# Mutating a minibinder against a bacterial PTS EIIB protein

The target is a bacterial PTS EIIB type-2 domain-containing protein.

Target sequence: MKILAVCGFGVGSSMILKMSIEKVLKEMNISAEVNNTDINDARGADCDVILTSAELHRELEGTCNVPVYPVKKYMDLVEVREVLEKFLSER

Starting binder sequence: SARQRALNILRRALRRGYIGPKDLRQFSRVVNKVENPGDMRDLLGDLEDIMEAAPRLTPKQVNRAIGEAMARALAKVYARAR

Co-folded model of the target and the binder:
Amino acid sequence: MKILAVCGFGVGSSMILKMSIEKVLKEMNISAEVNNTDINDARGADCDVILTSAELHRELEGTCNVPVYPVKKYMDLVEVREVLEKFLSER
Amino acid sequence: SARQRALNILRRALRRGYIGPKDLRQFSRVVNKVENPGDMRDLLGDLEDIMEAAPRLTPKQVNRAIGEAMARALAKVYARAR
């Protein structure tokens, strides 16, 4: 399973989201590959799911062949867990 | 305070075009979550070093370095929450 964290045109804050995803996956005892990138690189990336901001969710929705989920607070482990659980249940 | 100085550096990074407004919001959340005084001093020192080096770096390199410093600080926050 390959998870991609996408933020605006920089990679700075996507590192926060990536770390939160890795922490939640470890707590859930799930093995997955987690990477971060900016929106320009996201369109060609090989992944199973994208987690991103609400703004970029609107821009990526319908243009990607994979599910895209918004996250408001990148460091909020409860929110990130809820998003990952939703993806796994709908997979 | 070290926290206020870190937040001021982030605002300066925004003015210089090193981070966007969204980065500022996410990074400020990290700064405000750091409760250990030693961890705050470590983060502040990292940010000060990055801004001192910034004239010799591209804006994208500065953005990445700030993100890496924030990730290190957040890892400590998560570790202490156990």

Every structure and binding effect described here is predicted by computation, not measured.

## R25I

What happens when Arg25, in the binder's helix 2 and only grazing target Glu55, becomes isoleucine?

Prediction: Computed binding holds steady, and the starting design remains the baseline. Ile25 makes no lasting target contact, suggesting that the arginine contributes little here.

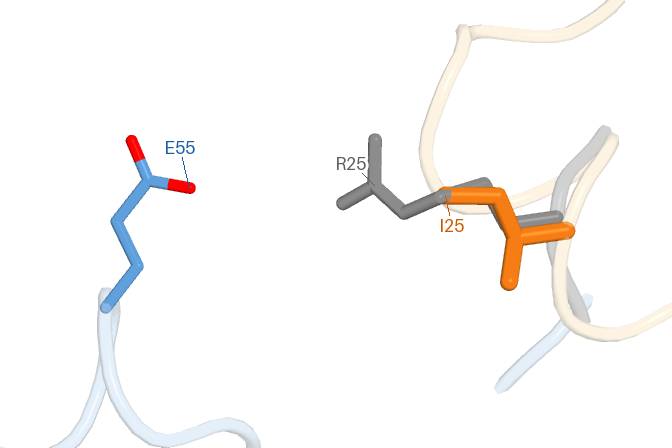
R25I near target Glu55, with the old side chain gray, the new one orange and target residues blue. Here and below, any dashes link polar atoms that lie close in one sampled model; a bond that most other predictions lack is treated as absent in the text.

## D23L+F27E

In helix 2, binder Asp23 hydrogen-bonds to target Ser13, while Phe27 rests against target Gly12, Ser13 and Ile16. What do leucine and glutamate do in their places?

Prediction: The effect is strongly negative, and no reliable bound arrangement emerges. Burying a charge where the ring sat is a plausible cause, though Leu23 may contribute.

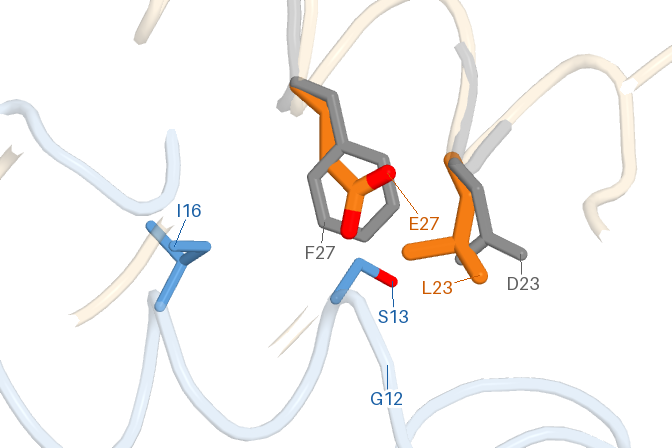
D23L+F27E overlaid on the baseline pose, with target Gly12, Ser13 and Ile16.

## K22E

Binder Lys22, in helix 2, forms a salt bridge with target Glu55. What if its charge is reversed?

Prediction: Computed binding rises sharply, and this candidate becomes the baseline. Glu22 lies against target Ser53, and binder Asn63 gains a hydrogen bond to the backbone of target Val11. Removing lysine may let the binder settle better, but the contacts do not fully explain the gain.

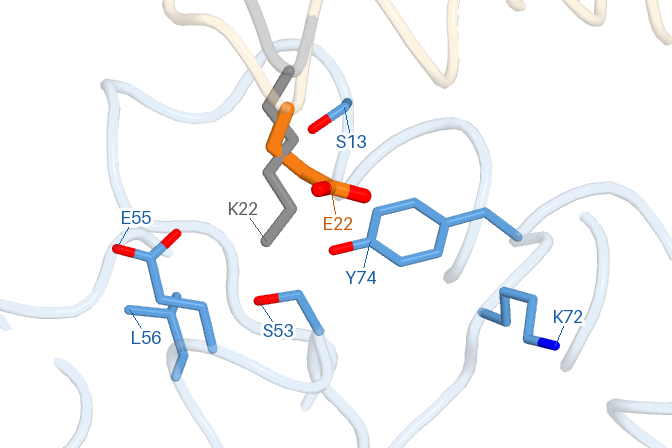
K22E with target Ser53, Glu55 and Tyr74.

## E68Q+Y78M

In helix 4, binder Glu68 touches target Met15. Binder Tyr78 meets target Met19, Lys23 and Leu77 and hydrogen-bonds to Ser20 and the Met75 backbone. How do glutamine and methionine compare?

Prediction: The effect is neutral, so neither is kept. Gln68 still touches Met15, while Met78 retains only Leu77, suggesting that the tyrosine's wider network is dispensable.

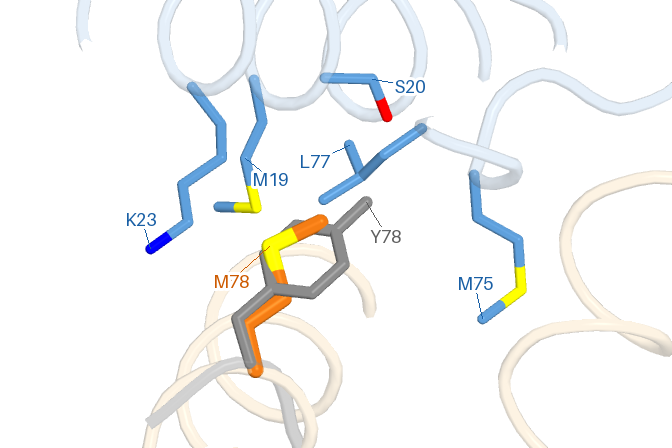
Y78M with target Met19, Ser20 and Leu77.

## D23P

Binder Asp23 hydrogen-bonds to the side chain and backbone of target Ser13. What does proline do here?

Prediction: Computed binding hardly moves, and the baseline stays. Pro23 touches Ser13 without those bonds, while binder Asn63 gains a hydrogen bond to the backbone of target Phe9. The aspartate appears replaceable.

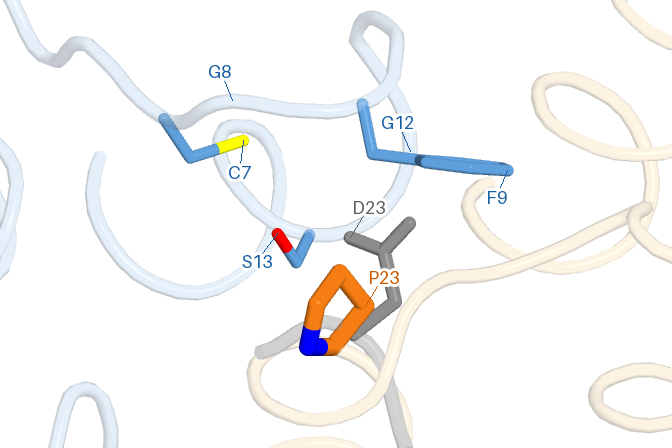
D23P with target Phe9, Gly12 and Ser13.

## F27N

What if binder Phe27, which covers target Gly12, Ser13 and Ile16, shrinks to asparagine?

Prediction: Computed binding goes down. Asn27 only skims Ser13 and Ile16. A small polar group probably cannot match a broad ring on this glycine and isoleucine surface.

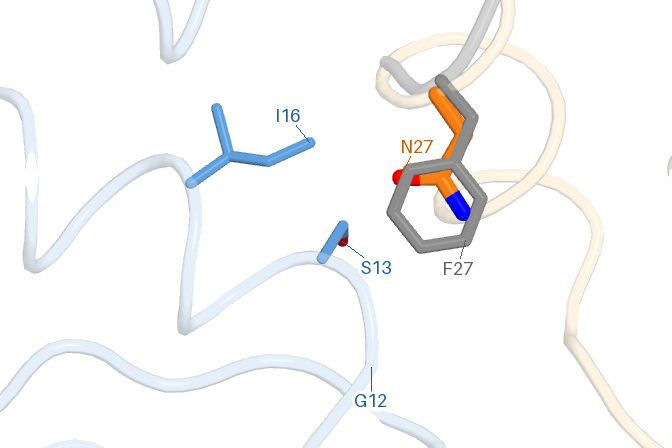
F27N with target Gly12, Ser13 and Ile16.

## R29F+V30W

In helix 2, binder Arg29 leans on target Lys73, and Val30 on target Ile16 and Met75. What if both become aromatic?

Prediction: Computed binding falls steeply, and the binder cannot be placed with confidence. The rings may crowd the interface, but their separate effects are unknown.

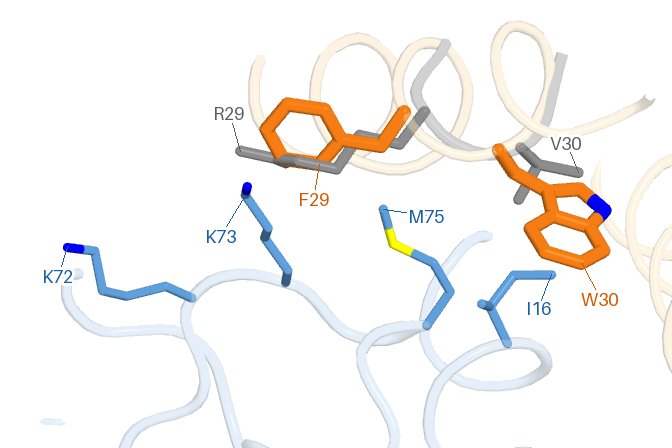
R29F+V30W with target Ile16, Lys73 and Met75.

## R29T

How does threonine fare in place of binder Arg29, which lies along target Lys73?

Prediction: The effect is negative. Thr29 touches target Met75 instead, and binder Ala75 loses target Met19. A short side chain that branches near the backbone may suit this helix poorly.

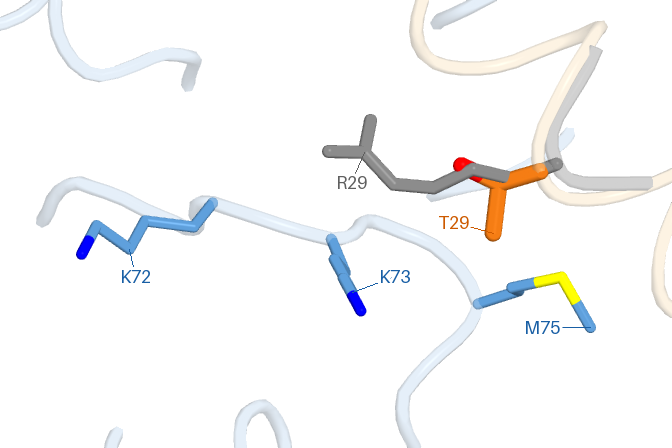
R29T with target Lys73 and Met75.

## R29L+A71V

Binder Arg29 contacts target Lys73, while Ala71, in helix 4, scarcely reaches target Ile16 and Met19. What do leucine and valine change?

Prediction: Computed binding goes up, and both mutations enter the baseline. Leu29 meets target Lys73 and Met75, Val71 meets target Met15, and binder Met70 reaches Ile16, although some other contacts lapse. Better hydrophobic packing is a likely reason, but neither mutation can be credited alone.

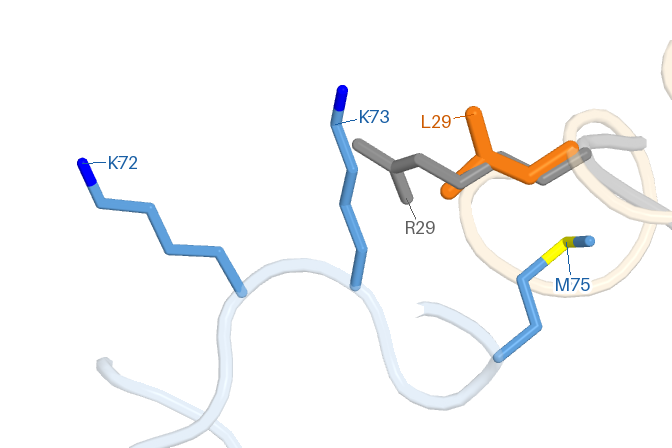
R29L with target Lys73 and Met75.

## I19R+L74R

Binder Ile19, in a loop, brushes target Phe9, and Leu74, in helix 4, sits against target Met19 and Met75. What if both become arginine?

Prediction: A large negative effect follows, with no dependable bound structure. A charge among the methionines is probably costly, though Arg19 could also matter.

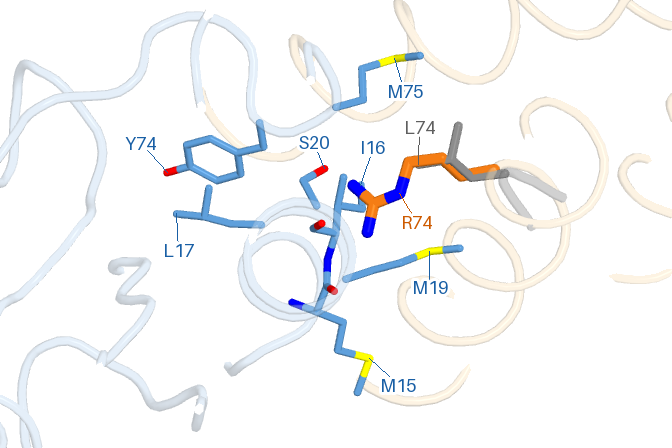
L74R overlaid on the baseline pose, with target Ile16, Met19 and Met75.

## V30L

Binder Val30 now has only faint contact with target Ile16 and Met75. What does the longer leucine do?

Prediction: Computed binding stays level, so valine remains. Leu30 presses against both residues, but binder Met70 loses Ile16 and Leu29 loses target Lys73. The gains and losses may cancel.

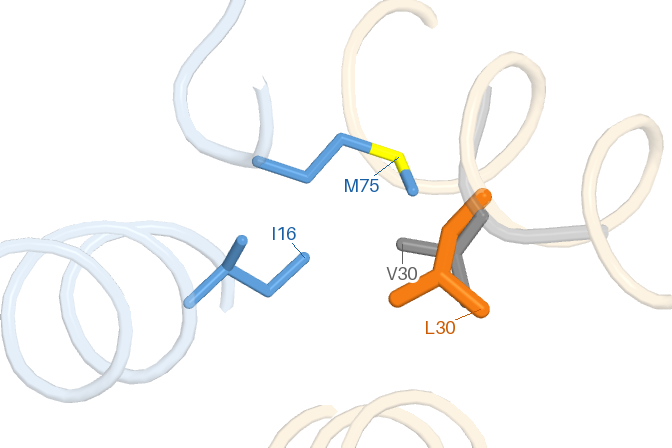
V30L with target Ile16 and Met75.

## E22L+V71M

Binder Glu22 touches target Ser53, and Val71 touches target Met15. What follows from leucine and methionine?

Prediction: There is little effect, and the baseline stands. Leu22 shifts to target Glu55 and Leu56, while Met71 adds target Met19. Unless the mutations offset each other, position 22 does not need a negative charge.

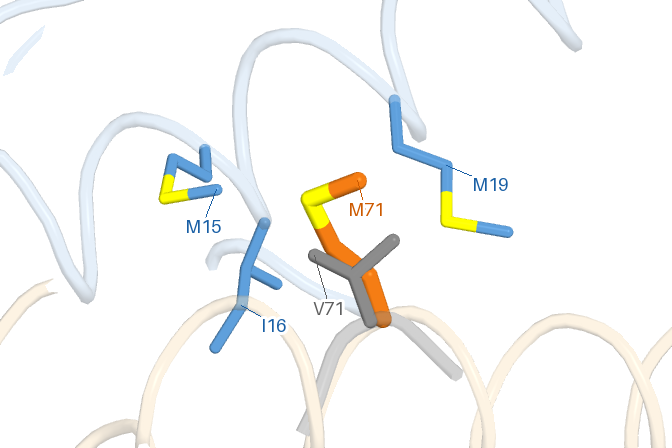
V71M with target Met15, Ile16 and Met19.

## Q26E+K60H

Binder Gln26, in helix 2, nestles against target Ser13 and Tyr74 and hydrogen-bonds to the backbones of Lys72 and Tyr74. Binder Lys60, in helix 4, grazes target Asp38. What do glutamate and histidine do?

Prediction: Computed binding drops. Glu26 loses the Lys72 bond, and His60 lightly touches target Gly10 and Val11. Glutamate's lack of a hydrogen-bond donor may be responsible, though this pair cannot establish that.

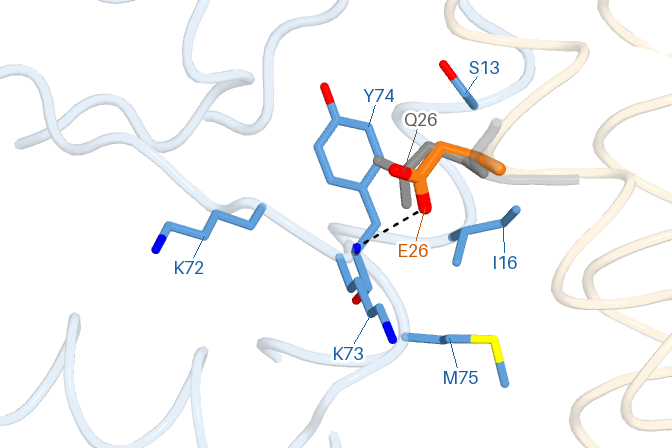
Q26E with target Ser13, Lys72 and Tyr74.

## Q26Y

What if binder Gln26, bridging the backbones of target Lys72 and Tyr74, becomes tyrosine?

Prediction: The effect is heavily negative. Tyr26 keeps the packing and the Lys72 bond but loses the hydrogen bond to Tyr74, and binder Glu22 ends up near the like-charged target Glu55. The bulky ring probably cannot reproduce the amide's geometry.

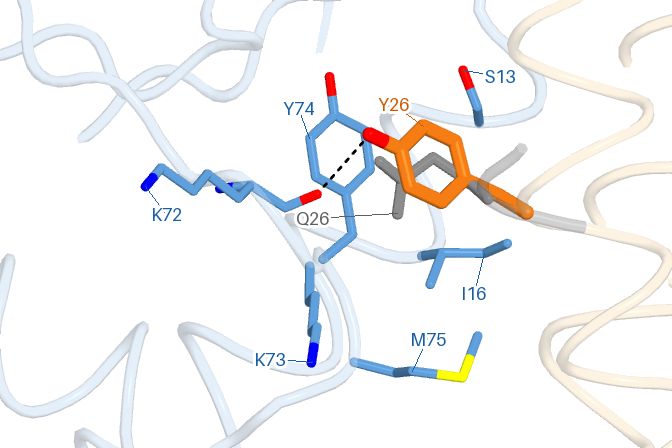
Q26Y with target Ser13, Lys72 and Tyr74.

## N63Y

Binder Asn63, in helix 4, touches target Phe9 and hydrogen-bonds to the Gly12 backbone. How does tyrosine compare?

Prediction: Computed binding declines. Tyr63 spreads across target Phe9 through Gly12 and hydrogen-bonds to Ser13 instead. Binder Asp23 loses its bond to the Ser13 backbone and Gln26 its packing there, so the ring may displace its neighbors.

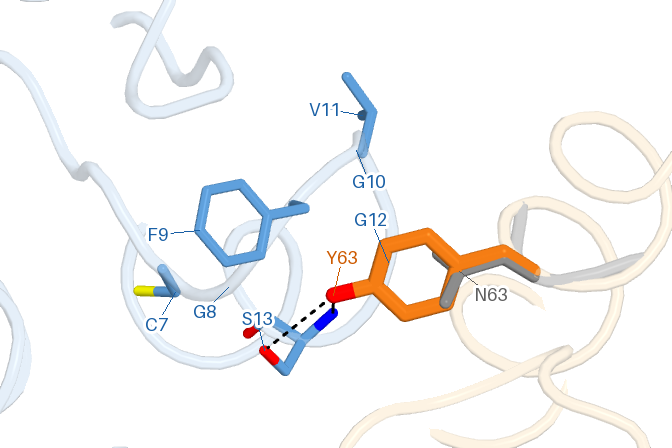
N63Y with target Phe9, Gly12 and Ser13.

## D23S+R82Q

Binder Asp23 hydrogen-bonds to target Ser13, and the terminal Arg82 just reaches target Lys23. What if both become uncharged?

Prediction: The effect is positive, and both mutations join the baseline. Ser23 keeps the bond to the Ser13 side chain, while Gln82 has no persistent contact. Binder Glu22 gains a hydrogen bond to target Tyr74, and Arg25 a salt bridge with target Glu55. A closer fit at Ser13, less repulsion from Lys23, or both may explain it.

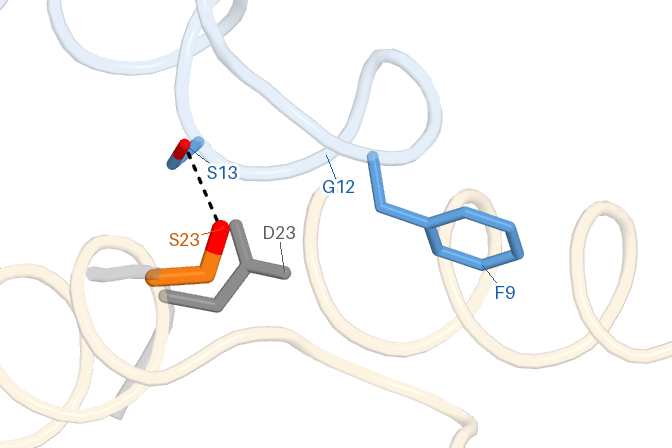
D23S with target Phe9, Gly12 and Ser13.

## Q26N+L29M

Binder Gln26 spans target Ser13, Lys72 and Tyr74, and Leu29 touches target Lys73. What happens with asparagine and methionine?

Prediction: Computed binding goes far down. Met29 adds target Met75, but Asn26 holds only Tyr74. The shorter amide probably lacks the reach, although the mutations are not tested separately.

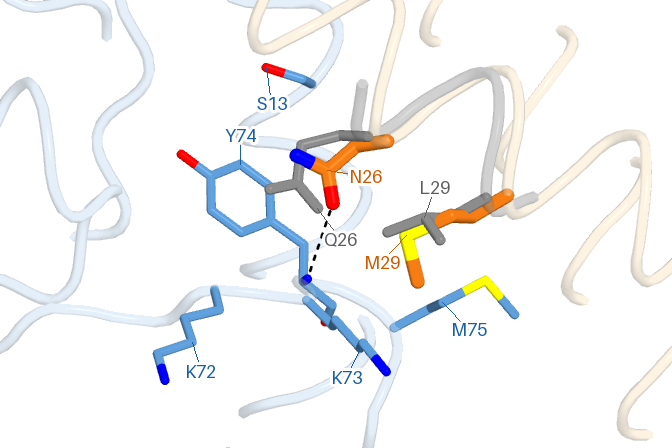
Q26N+L29M with target Lys72, Lys73, Tyr74 and Met75.

## L74P

What does proline do in place of binder Leu74, which lies against target Met19 and Met75?

Prediction: The effect is large and negative. Pro74 keeps only Met19, and distant binder residues Glu22 and Arg64 also lose contacts. Proline likely distorts helix 4 as well as removing hydrophobic bulk.

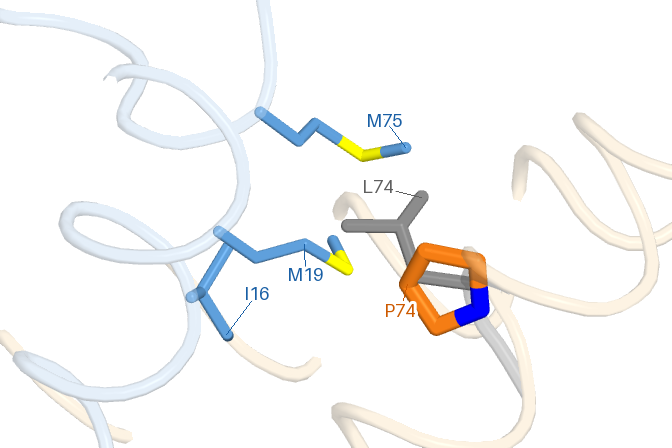
L74P with target Ile16, Met19 and Met75.

## Which design ranks highest?

The best candidate carries K22E+D23S+R29L+A71V+R82Q, and its computed binding is far above that of the starting design.

Final binder sequence: SARQRALNILRRALRRGYIGPESLRQFSLVVNKVENPGDMRDLLGDLEDIMEAAPRLTPKQVNRAIGEAMVRALAKVYARAQ

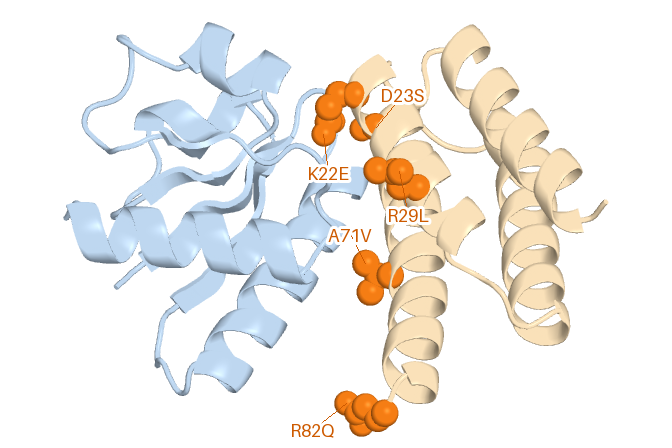
The final complex, with the target pale blue, the binder pale orange and the mutated side chains as orange spheres.

## What does this target want from a binder?

The predictions favor an interface carried by binder helices 2 and 4. On helix 2, they favor Gln26, whose amide reaches the backbones of target Lys72 and Tyr74, and Phe27, whose ring covers target Gly12, Ser13 and Ile16. On helix 4, they favor a compact Asn63 beside the target's glycine-rich loop and a hydrophobic Leu74 against target Met19 and Met75.

At binder position 22, glutamate is strongly preferred to lysine. Leu29 with Val71, and Ser23 with Gln82, are favored as pairs, while positions 25, 68 and 78 tolerate the replacements tried.

The predictions argue against resizing Gln26, a polar residue at 27, threonine at 29, tyrosine at 63 and proline at 74. Paired mutations also caution against charges at 26, 27 or 74 and against large rings at both 29 and 30.